Engineer: The target is a Gp6 domain containing protein from an uncultured Caudovirales phage.

Target sequence: MYSYVIDETITEIGYPTEPVTIDEAKAYARVDVTSAIQDTLFEYWIKAARQAIEQMTGLSLVPKNVVAEIQNWQGNMELPYGPITSTIAWKDFNGNVPTVIIEGNQFPRIPIPCGYLKATYTAGYTDNVPTELKIAILNQVTSWYENRGDEATLNMPASVVTICQKYSRTGLIM

Starting nanobody, numbered sequentially: QVQLVESGGGLVQVGGSLRLSCVVSGSISDNDPIGWYRQAPGKRREMVADILGEHTKIYAGSVKGRFTISRDNAKKTSYLQMNNVKPEDTGVYYCRLFDEDDYWGQGTQVTVSS

Computed backbone of the complex, before any changes:
Amino acid sequence: MYSYVIDETITEIGYPTEPVTIDEAKAYARVDVTSAIQDTLFEYWIKAARQAIEQMTGLSLVPKNVVAEIQNWQGNMELPYGPITSTIAWKDFNGNVPTVIIEGNQFPRIPIPCGYLKATYTAGYTDNVPTELKIAILNQVTSWYENRGDEATLNMPASVVTICQKYSRTGLIM
Amino acid sequence: QVQLVESGGGLVQVGGSLRLSCVVSGSISDNDPIGWYRQAPGKRREMVADILGEHTKIYAGSVKGRFTISRDNAKKTSYLQMNNVKPEDTGVYYCRLFDEDDYWGQGTQVTVSS
């Protein structure tokens, strides 16, 4: 019997600032930062790259509201979409407030098997996104920019895959 | 329906103190977390402090040791005690309640002057 996420609701908070700026992405791709002609494309590429990296790593690179329903049958379950930046509100299956023991700070886990829990929290790096993850975003955006005339390729560069594997929280549980 | 109303903002001198209040109207439980966020001009809204129950507290690194969050569940009120304020603390301070639904107050201005 495995620990798993039953259901989740994830909402980006407000209009989030991306981990890298349009000017940074343009400079990295060797595009004239004083020309705004391609700014809309870079905006879309940055958001798409950030979301792709979030999906691959299981991290939140912008602030998000998370409601996670979990089954902790085996114990040692890590809460998803970290790093967690708020307190964690808990409910059991009946809606009562259980006592939940957690270990860890940014990536808390529930070490003791306890069955159903609903966890409500805010997650996501704010101004401390790891530099390698910012580089991964920049590499992905640059790859899409350099291949923009090739509608068949949406490949993630090997450098981005390697960084994502280093930071991945999804390969341990799911 | 939940509503949050902040008060206590104003002008404060560098190194001074100010106490913000957030009154919650509507049905809340003692386990509903109450947070304080701030937004300076041209910057994104950031978490300052968060409290679950009366004793579980988290602070942003920039305010740790200077600010204290508390709550009085009988009064449905959260307090943010701001001590030794700095110019960087200038901004609009928002009270937040997030328990599956996300509620925000309208904000109270804090201005730190030299």
């Amino acid at each position: 019997m495995y620990s798993y996420v039953i259901d989740e609701t994830i909402t980006e908070i407000g209009y989030p600032t991306e981990p890298v700026t349009i000017d940074e992405a343009k400079a990295y791709a060797r595009v004239d930062v004083t020309s705004a002609i391609q700014d809309t494309l870079f905006e879309y590429w940055i958001k798409a790259a950030r979301q792709a990296i979030e999906q691959m790593t299981g991290l939140s690179l912008v602030p998000k509201n998370v409601v996670a329903e979990i089954q902790n049958w085996q114990g040692n379950m890590e809460l998803p979409y970290g790093p967690i930046t708020s307190t964690i509100a808990w409910k059991d299956f009946n809606g009562n407030v259980p006592t939940v023991i957690i270990e860890g700070n940014q990536f808390p886990r529930i070490p003791i098997p306890c069955g159903y829990l609903k966890a409500t929290y805010t997650a996501g790096y704010t101004d401390n996104v790891p530099t390698e993850l910012k580089i991964a975003i920049l590499n992905q955006v640059t790859s899409w920019y350099e291949n923009r005339g090739d509608e068949a390729t949406l490949n993630m560069p090997a450098s981005v895959v390697t960084i994502c594997q280093k930071y991945s929280r999804t390969g341990l549980i799911m | 329906q939940v509503q949050l109303v902040e008060s206590g903002g104003g002008l404060v001198q560098v190194g001074g103190s100010l106490r913000l209040s957030c009154v919650v109207s509507g049905s809340i439980s003692d386990n509903d977390p109450i947070g304080w966020y701030r937004q300076a001009p041209g910057k994104r809204r950031e978490m300052v402090a968060d409290i679950l129950g009366e004793h579980t507290k988290i602070y942003a690194g920039s305010v740790k040791g200077r600010f204290t969050i508390s709550r009085d569940n009988a009064k449905k009120t959260s307090y943010l005690q701001m001590n030794n304020v700095k110019p960087e603390d200038t901004g609009v301070y928002y009270c937040r309640l997030f328990d599956e639904d996300d509620y925000w107050g309208q904000g109270t201005q804090v201005t730190v002057s030299s």

Analyst: All structures and binding outcomes here are computed, not measured.

Engineer: What is the expected effect of the binder substitutions T56->S and E100->R?

Analyst: They are expected to diminish binding sharply, and no reliable pose emerges. T56 in CDR2 only grazes target T87, but E100 in CDR3 rests on target V67 and forms salt bridges with K91 and K118. Arginine facing those lysines may be repelled, though neither substitution is tested alone.

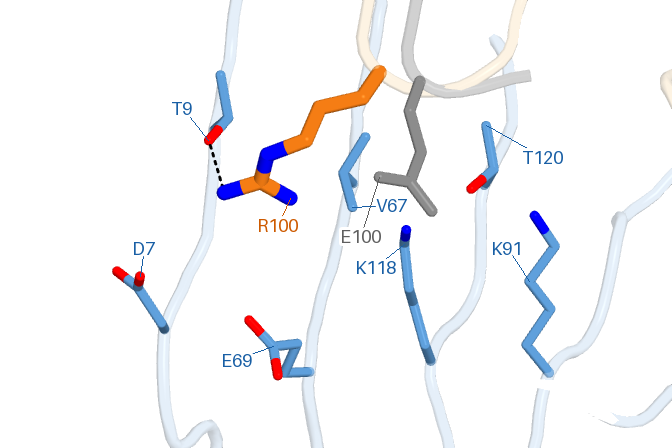
E100->R near target V67, K91 and K118, with the old side chain gray, the new one orange and target residues blue. These views use one predicted model apiece and draw its polar contacts as dashes; the text follows the consensus of the predictions, so the two can differ.

Engineer: Is the binder improved by R96->K and F98->Y in CDR3?

Analyst: It appears not; predicted binding worsens greatly, with no dependable pose. R96 hydrogen-bonds to target N65 and T122, while F98 lies against target N65, T120 and Y121. Lysine may not bridge both partners, or tyrosine's hydroxyl may lack room.

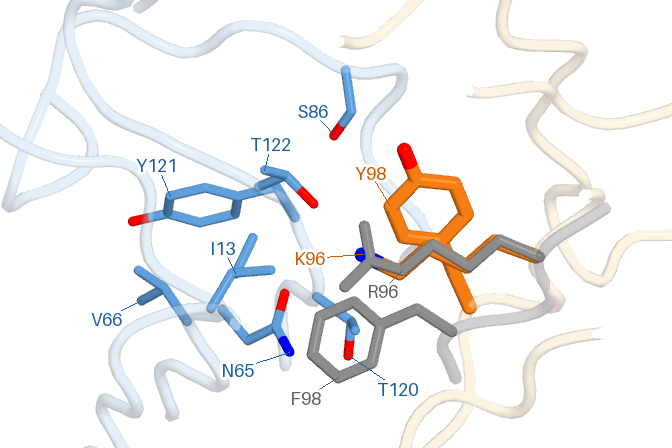
R96->K and F98->Y laid onto the earlier pose, near target N65, T120, Y121 and T122.

Engineer: Report the expected outcome of N31->E, T56->R, F98->L and D102->G.

Analyst: Binding is likely much impaired relative to the starting design. N31 in CDR1 touches target V97, and D102 in CDR3 hydrogen-bonds to target N65, which glycine has no side chain to do. With four changes and no trustworthy pose, the cause stays open.

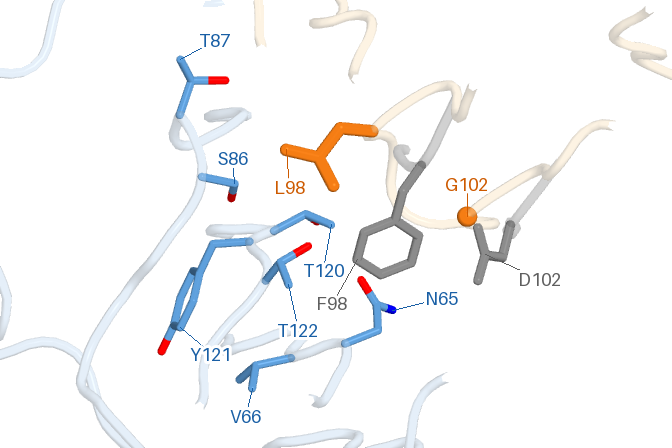
F98->L and D102->G near target N65, T120 and Y121.

Engineer: Should I prioritize D50->E with D99->G?

Analyst: No, predicted binding falls steeply, and the placement becomes uncertain. D50 in CDR2 hydrogen-bonds to both the side chain and backbone of target T87, a geometry that glutamate's extra carbon could spoil. Glycine also removes the salt bridge from D99 in CDR3 to target K91.

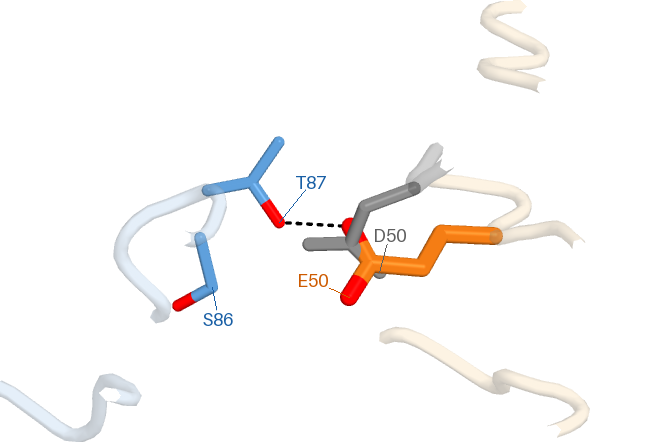
D50->E beside target S86 and T87.

Engineer: What should I expect from L52->S and F98->L?

Analyst: They are expected to enhance binding, making this the best design so far. In CDR2, serine keeps L52's contact with target T87 but gives up A89. Leucine covers target N65, T120 and Y121 as phenylalanine does, so the ring seems dispensable. D99 loses its salt bridge to target K91, and the contacts don't explain the gain.

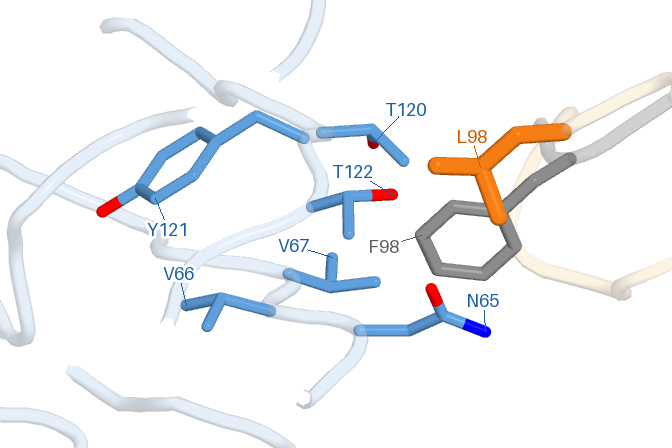
F98->L near target N65, T120 and Y121.

Engineer: Does adding D99->G and E100->S improve that design?

Analyst: It appears not; modelled binding worsens. Position 99 has no stable contact before or after, whereas serine gives up E100's packing on target V67 and its salt bridges to K91 and K118. Those plausibly matter in this pose, though glycine may also loosen the loop.

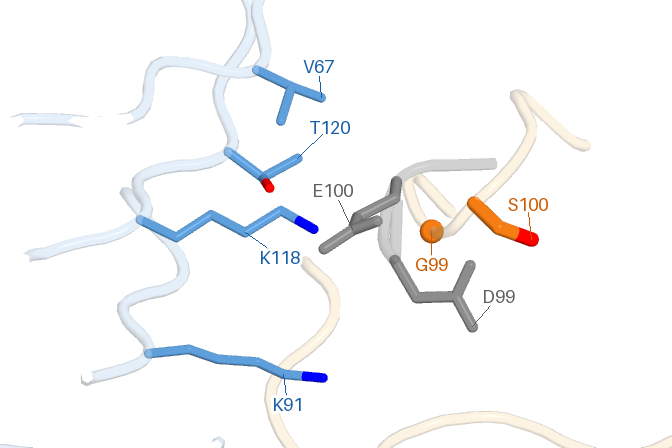
D99->G and E100->S near target V67, K91, K118 and T120.

Engineer: Give the expected outcome of I58->T with D102->V.

Analyst: Binding is likely far poorer than for the best design so far, with no convincing pose. I58 in CDR2 sits against target S86 and T87, and threonine offers less nonpolar surface. Valine cannot make D102's hydrogen bond to target N65. Either or both could be responsible.

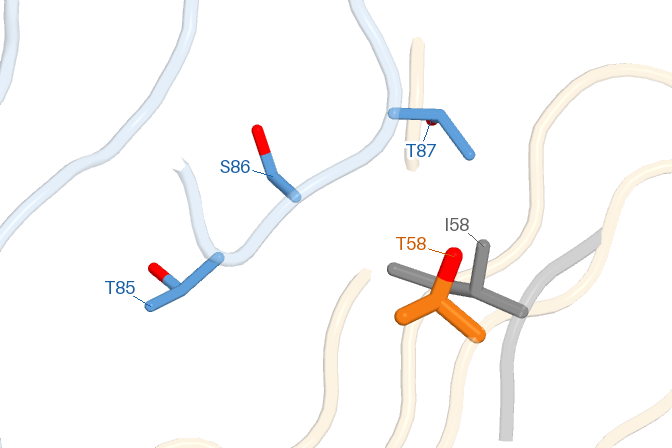
I58->T near target T85, S86 and T87.

Engineer: Is I34->L with K57->R worth prioritizing?

Analyst: Yes, predicted binding rises, and this becomes the best design so far. Neither position 34 in CDR1 nor 57 in CDR2 holds a lasting target contact before or after. Any benefit is presumably indirect, perhaps through loop shape.

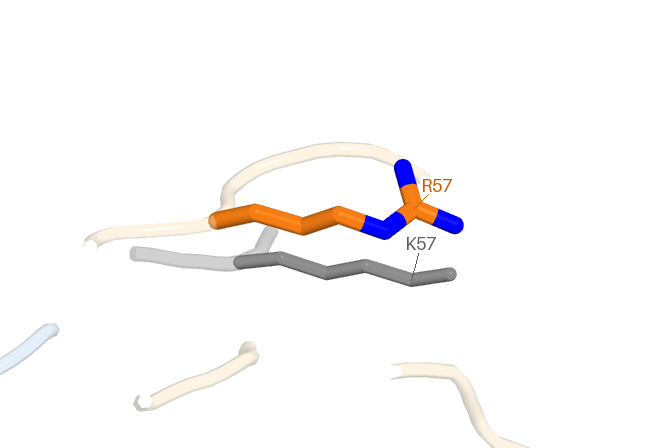
K57->R, with no target residue close enough to be drawn.

Engineer: How are P33->L and D99->L expected to affect binding?

Analyst: They are expected to diminish it. P33 in CDR1 nestles against target A89, while leucine only brushes S86, T87, T120 and Y121. Position 99 trades a faint touch on target K91 for one on T120. Binder S52 gains a hydrogen bond to the backbone of target I88 but stops packing on T87. Proline's compact, rigid ring may suit this spot better.

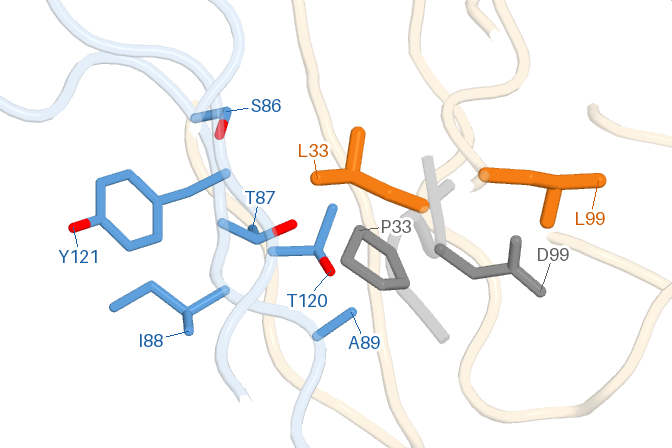
P33->L and D99->L near target S86, T87, A89, T120 and Y121.

Engineer: Is the binder improved by S52->M and T56->Y?

Analyst: It appears not; predicted binding drops heavily, leaving no credible pose. S52 contacts target T87 and T56 skims it. Enlarging both could crowd that surface, although the starting design accommodates leucine at 52.

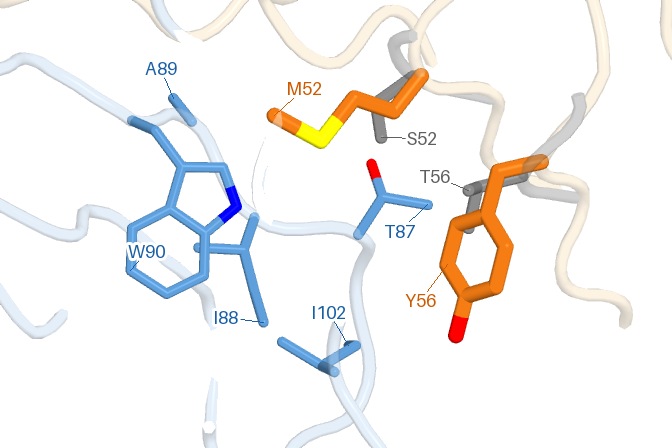
S52->M and T56->Y laid onto the earlier pose, near target T87, I88 and A89.

Engineer: Report the expected outcome of S29->D and R96->A.

Analyst: Binding is likely severely impaired, and the pose is unresolved. S29 in CDR1 only grazes target V97, while alanine removes R96's hydrogen bonds to target N65 and T122. This pose may depend on them, but the added charge at 29 could contribute.

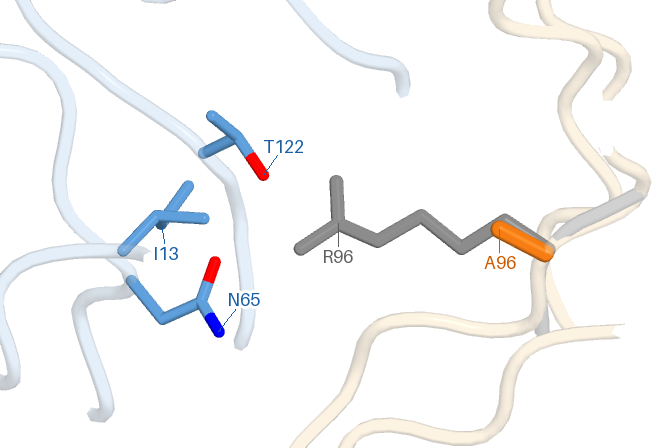
R96->A laid onto the earlier pose, near target I13, N65 and T122.

Engineer: Should I prioritize N31->E, E54->N, E100->S and D102->V?

Analyst: Yes, predicted binding rises, so all four enter the best design so far. E31 still touches target V97, and position 54 in CDR2 stays free of steady contacts. S100 gives up the salt bridges to target K91 and K118, and V102 packs against target N65 instead of hydrogen-bonding.

The pose also shifts. Framework Y37 now packs against and hydrogen-bonds to target T122, and framework R44 bonds to the backbone of target T17. R96 loses both hydrogen bonds, and I58 leaves target S86. The new seating may explain why substitutions from poorer variants are accepted here.

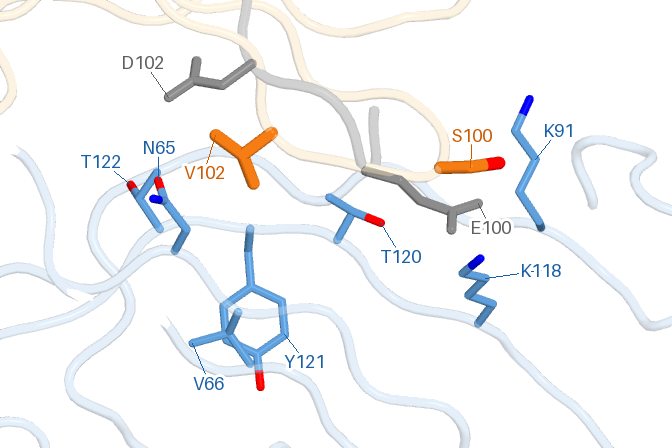
E100->S and D102->V near target N65, K91, K118 and T120.

Engineer: What is the expected effect of R96->S and D101->M?

Analyst: They are expected to enhance binding, and both join the best design so far. By now R96 only skims target S86 and T122, and serine makes no steady contact. In CDR3, M101 brushes target V67 and T120 just as aspartate does. Elsewhere, framework M47 gains packing on target T85, and I58 regains S86. Removing a bulky arginine that has lost its hydrogen bonds may let the binder settle.

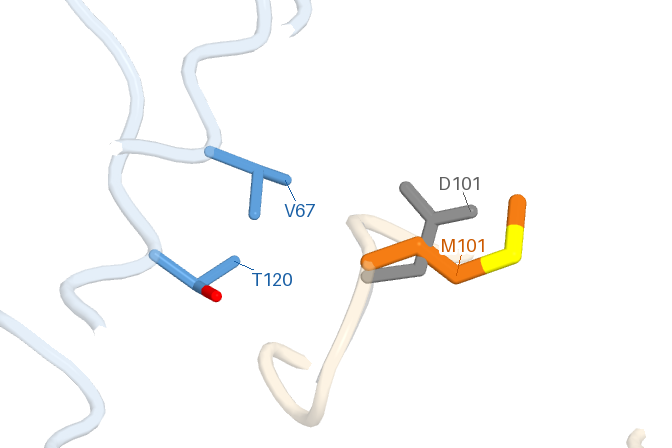
D101->M near target V67 and T120.

Engineer: Do E31->G, L98->F, S100->L and M101->I improve it?

Analyst: It appears not; predicted binding is far worse. Glycine loses the contact with target V97. Phenylalanine keeps target Y121 but trades T120 for S86 and T122, so the ring may fit the shifted pose less well. Positions 100 and 101 keep the same light touches. No single substitution can be blamed.

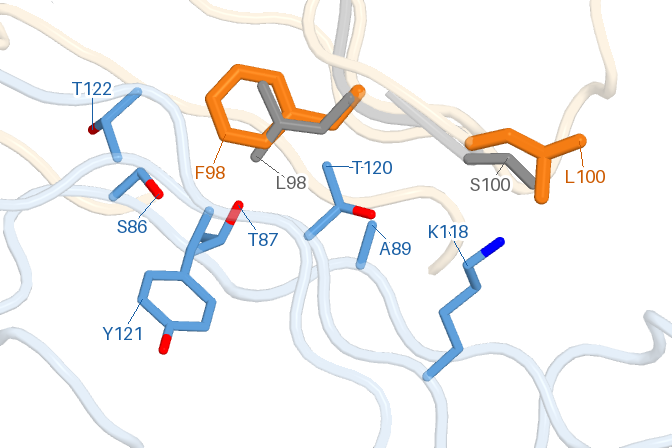
L98->F and S100->L near target S86, K118, T120, Y121 and T122.

Engineer: Give the expected outcome of T56->R with D99->G.

Analyst: Binding is likely comparable to the best design so far, which stays. Position 56 has no stable contact either way. D99 has regained its salt bridge to target K91; glycine drops that but keeps the backbone hydrogen bond to target T120, so the charge seems optional. S52 also loses packing on target T87, and I58 on S86.

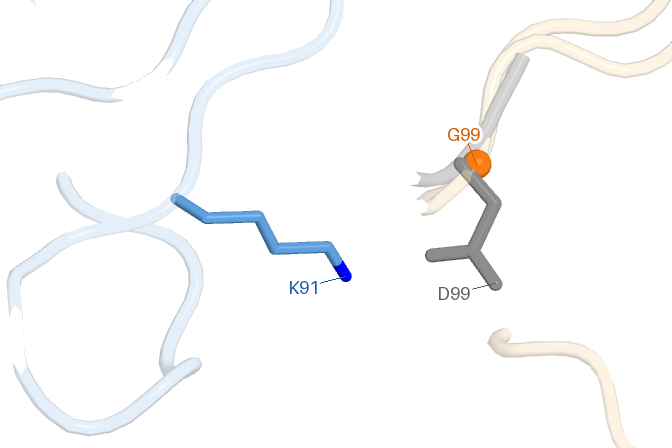
D99->G near target K91.

Engineer: Should I prioritize I58->T with D99->G?

Analyst: There is no particular reason to; predicted binding is about unchanged, so neither is kept. G99 again preserves the backbone bond to target T120, while T58 only grazes target T87. Binder M47, D50 and S52 lose packing on target T85, S86 and T87 respectively, and P33 gains some on T87. This pose apparently tolerates looser packing there.

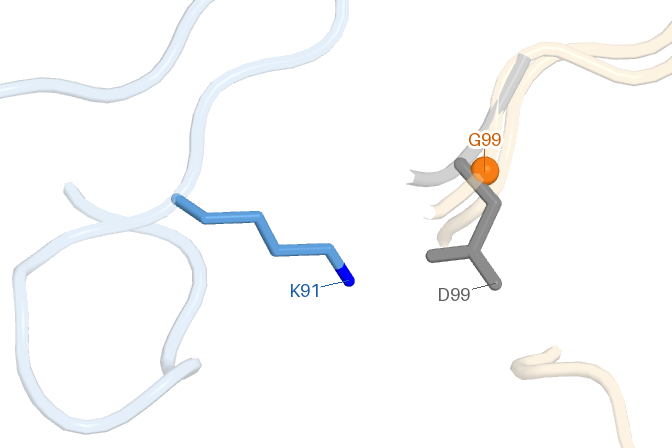
D99->G beside target K91.

Engineer: Which design is best overall?

Analyst: The one carrying N31->E, I34->L, L52->S, E54->N, K57->R, R96->S, F98->L, E100->S, D101->M and D102->V. It is predicted to bind far better than the start, with a confidently modelled interface.

Final sequence: QVQLVESGGGLVQVGGSLRLSCVVSGSISDEDPLGWYRQAPGKRREMVADISGNHTRIYAGSVKGRFTISRDNAKKTSYLQMNNVKPEDTGVYYCSLLDSMVYWGQGTQVTVSS

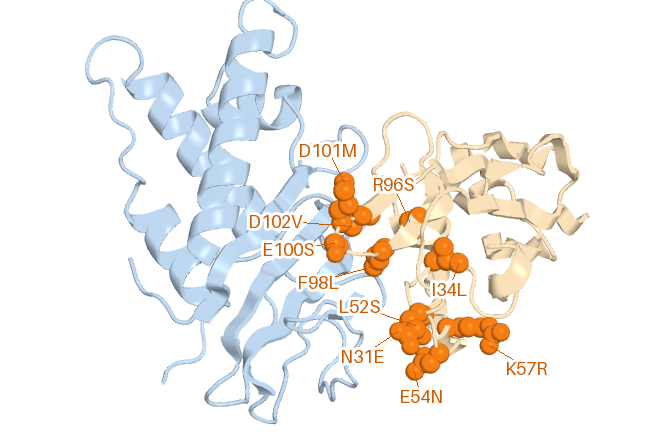
The final complex, target pale blue and binder pale orange, with side chains that differ from the start as orange spheres.

Engineer: What does this target want from a binder?

Analyst: The predictions favor a broad interface shared between framework and loops. In the framework, aromatic Y37 and W104 pack on target T122 and hydrogen-bond to T122 and N65 respectively. R44 donates hydrogen bonds to the backbone of target T17, L61 and Y125, and Q39 to that of G14. These residues are never varied, so their importance is inferred from contacts.

In the loops, the predictions favor a short acid at 50 and a small residue at 52 against target T87, proline at 33 on A89, and side-chain contact from 31 to V97. Moderately sized nonpolar L98 suits target T120 and Y121, and V102 suits N65. Binder D32 and D99 pair with target K91, though D99's charge appears dispensable.

They argue against a positive charge at 100 facing the target's lysines, lengthening D50, or enlarging 52 and 56 together, although each warning comes from paired substitutions. Context matters too: variants replacing R96 fare badly while it holds target N65 and T122, yet serine is accepted there once the pose shifts and Y37 engages T122.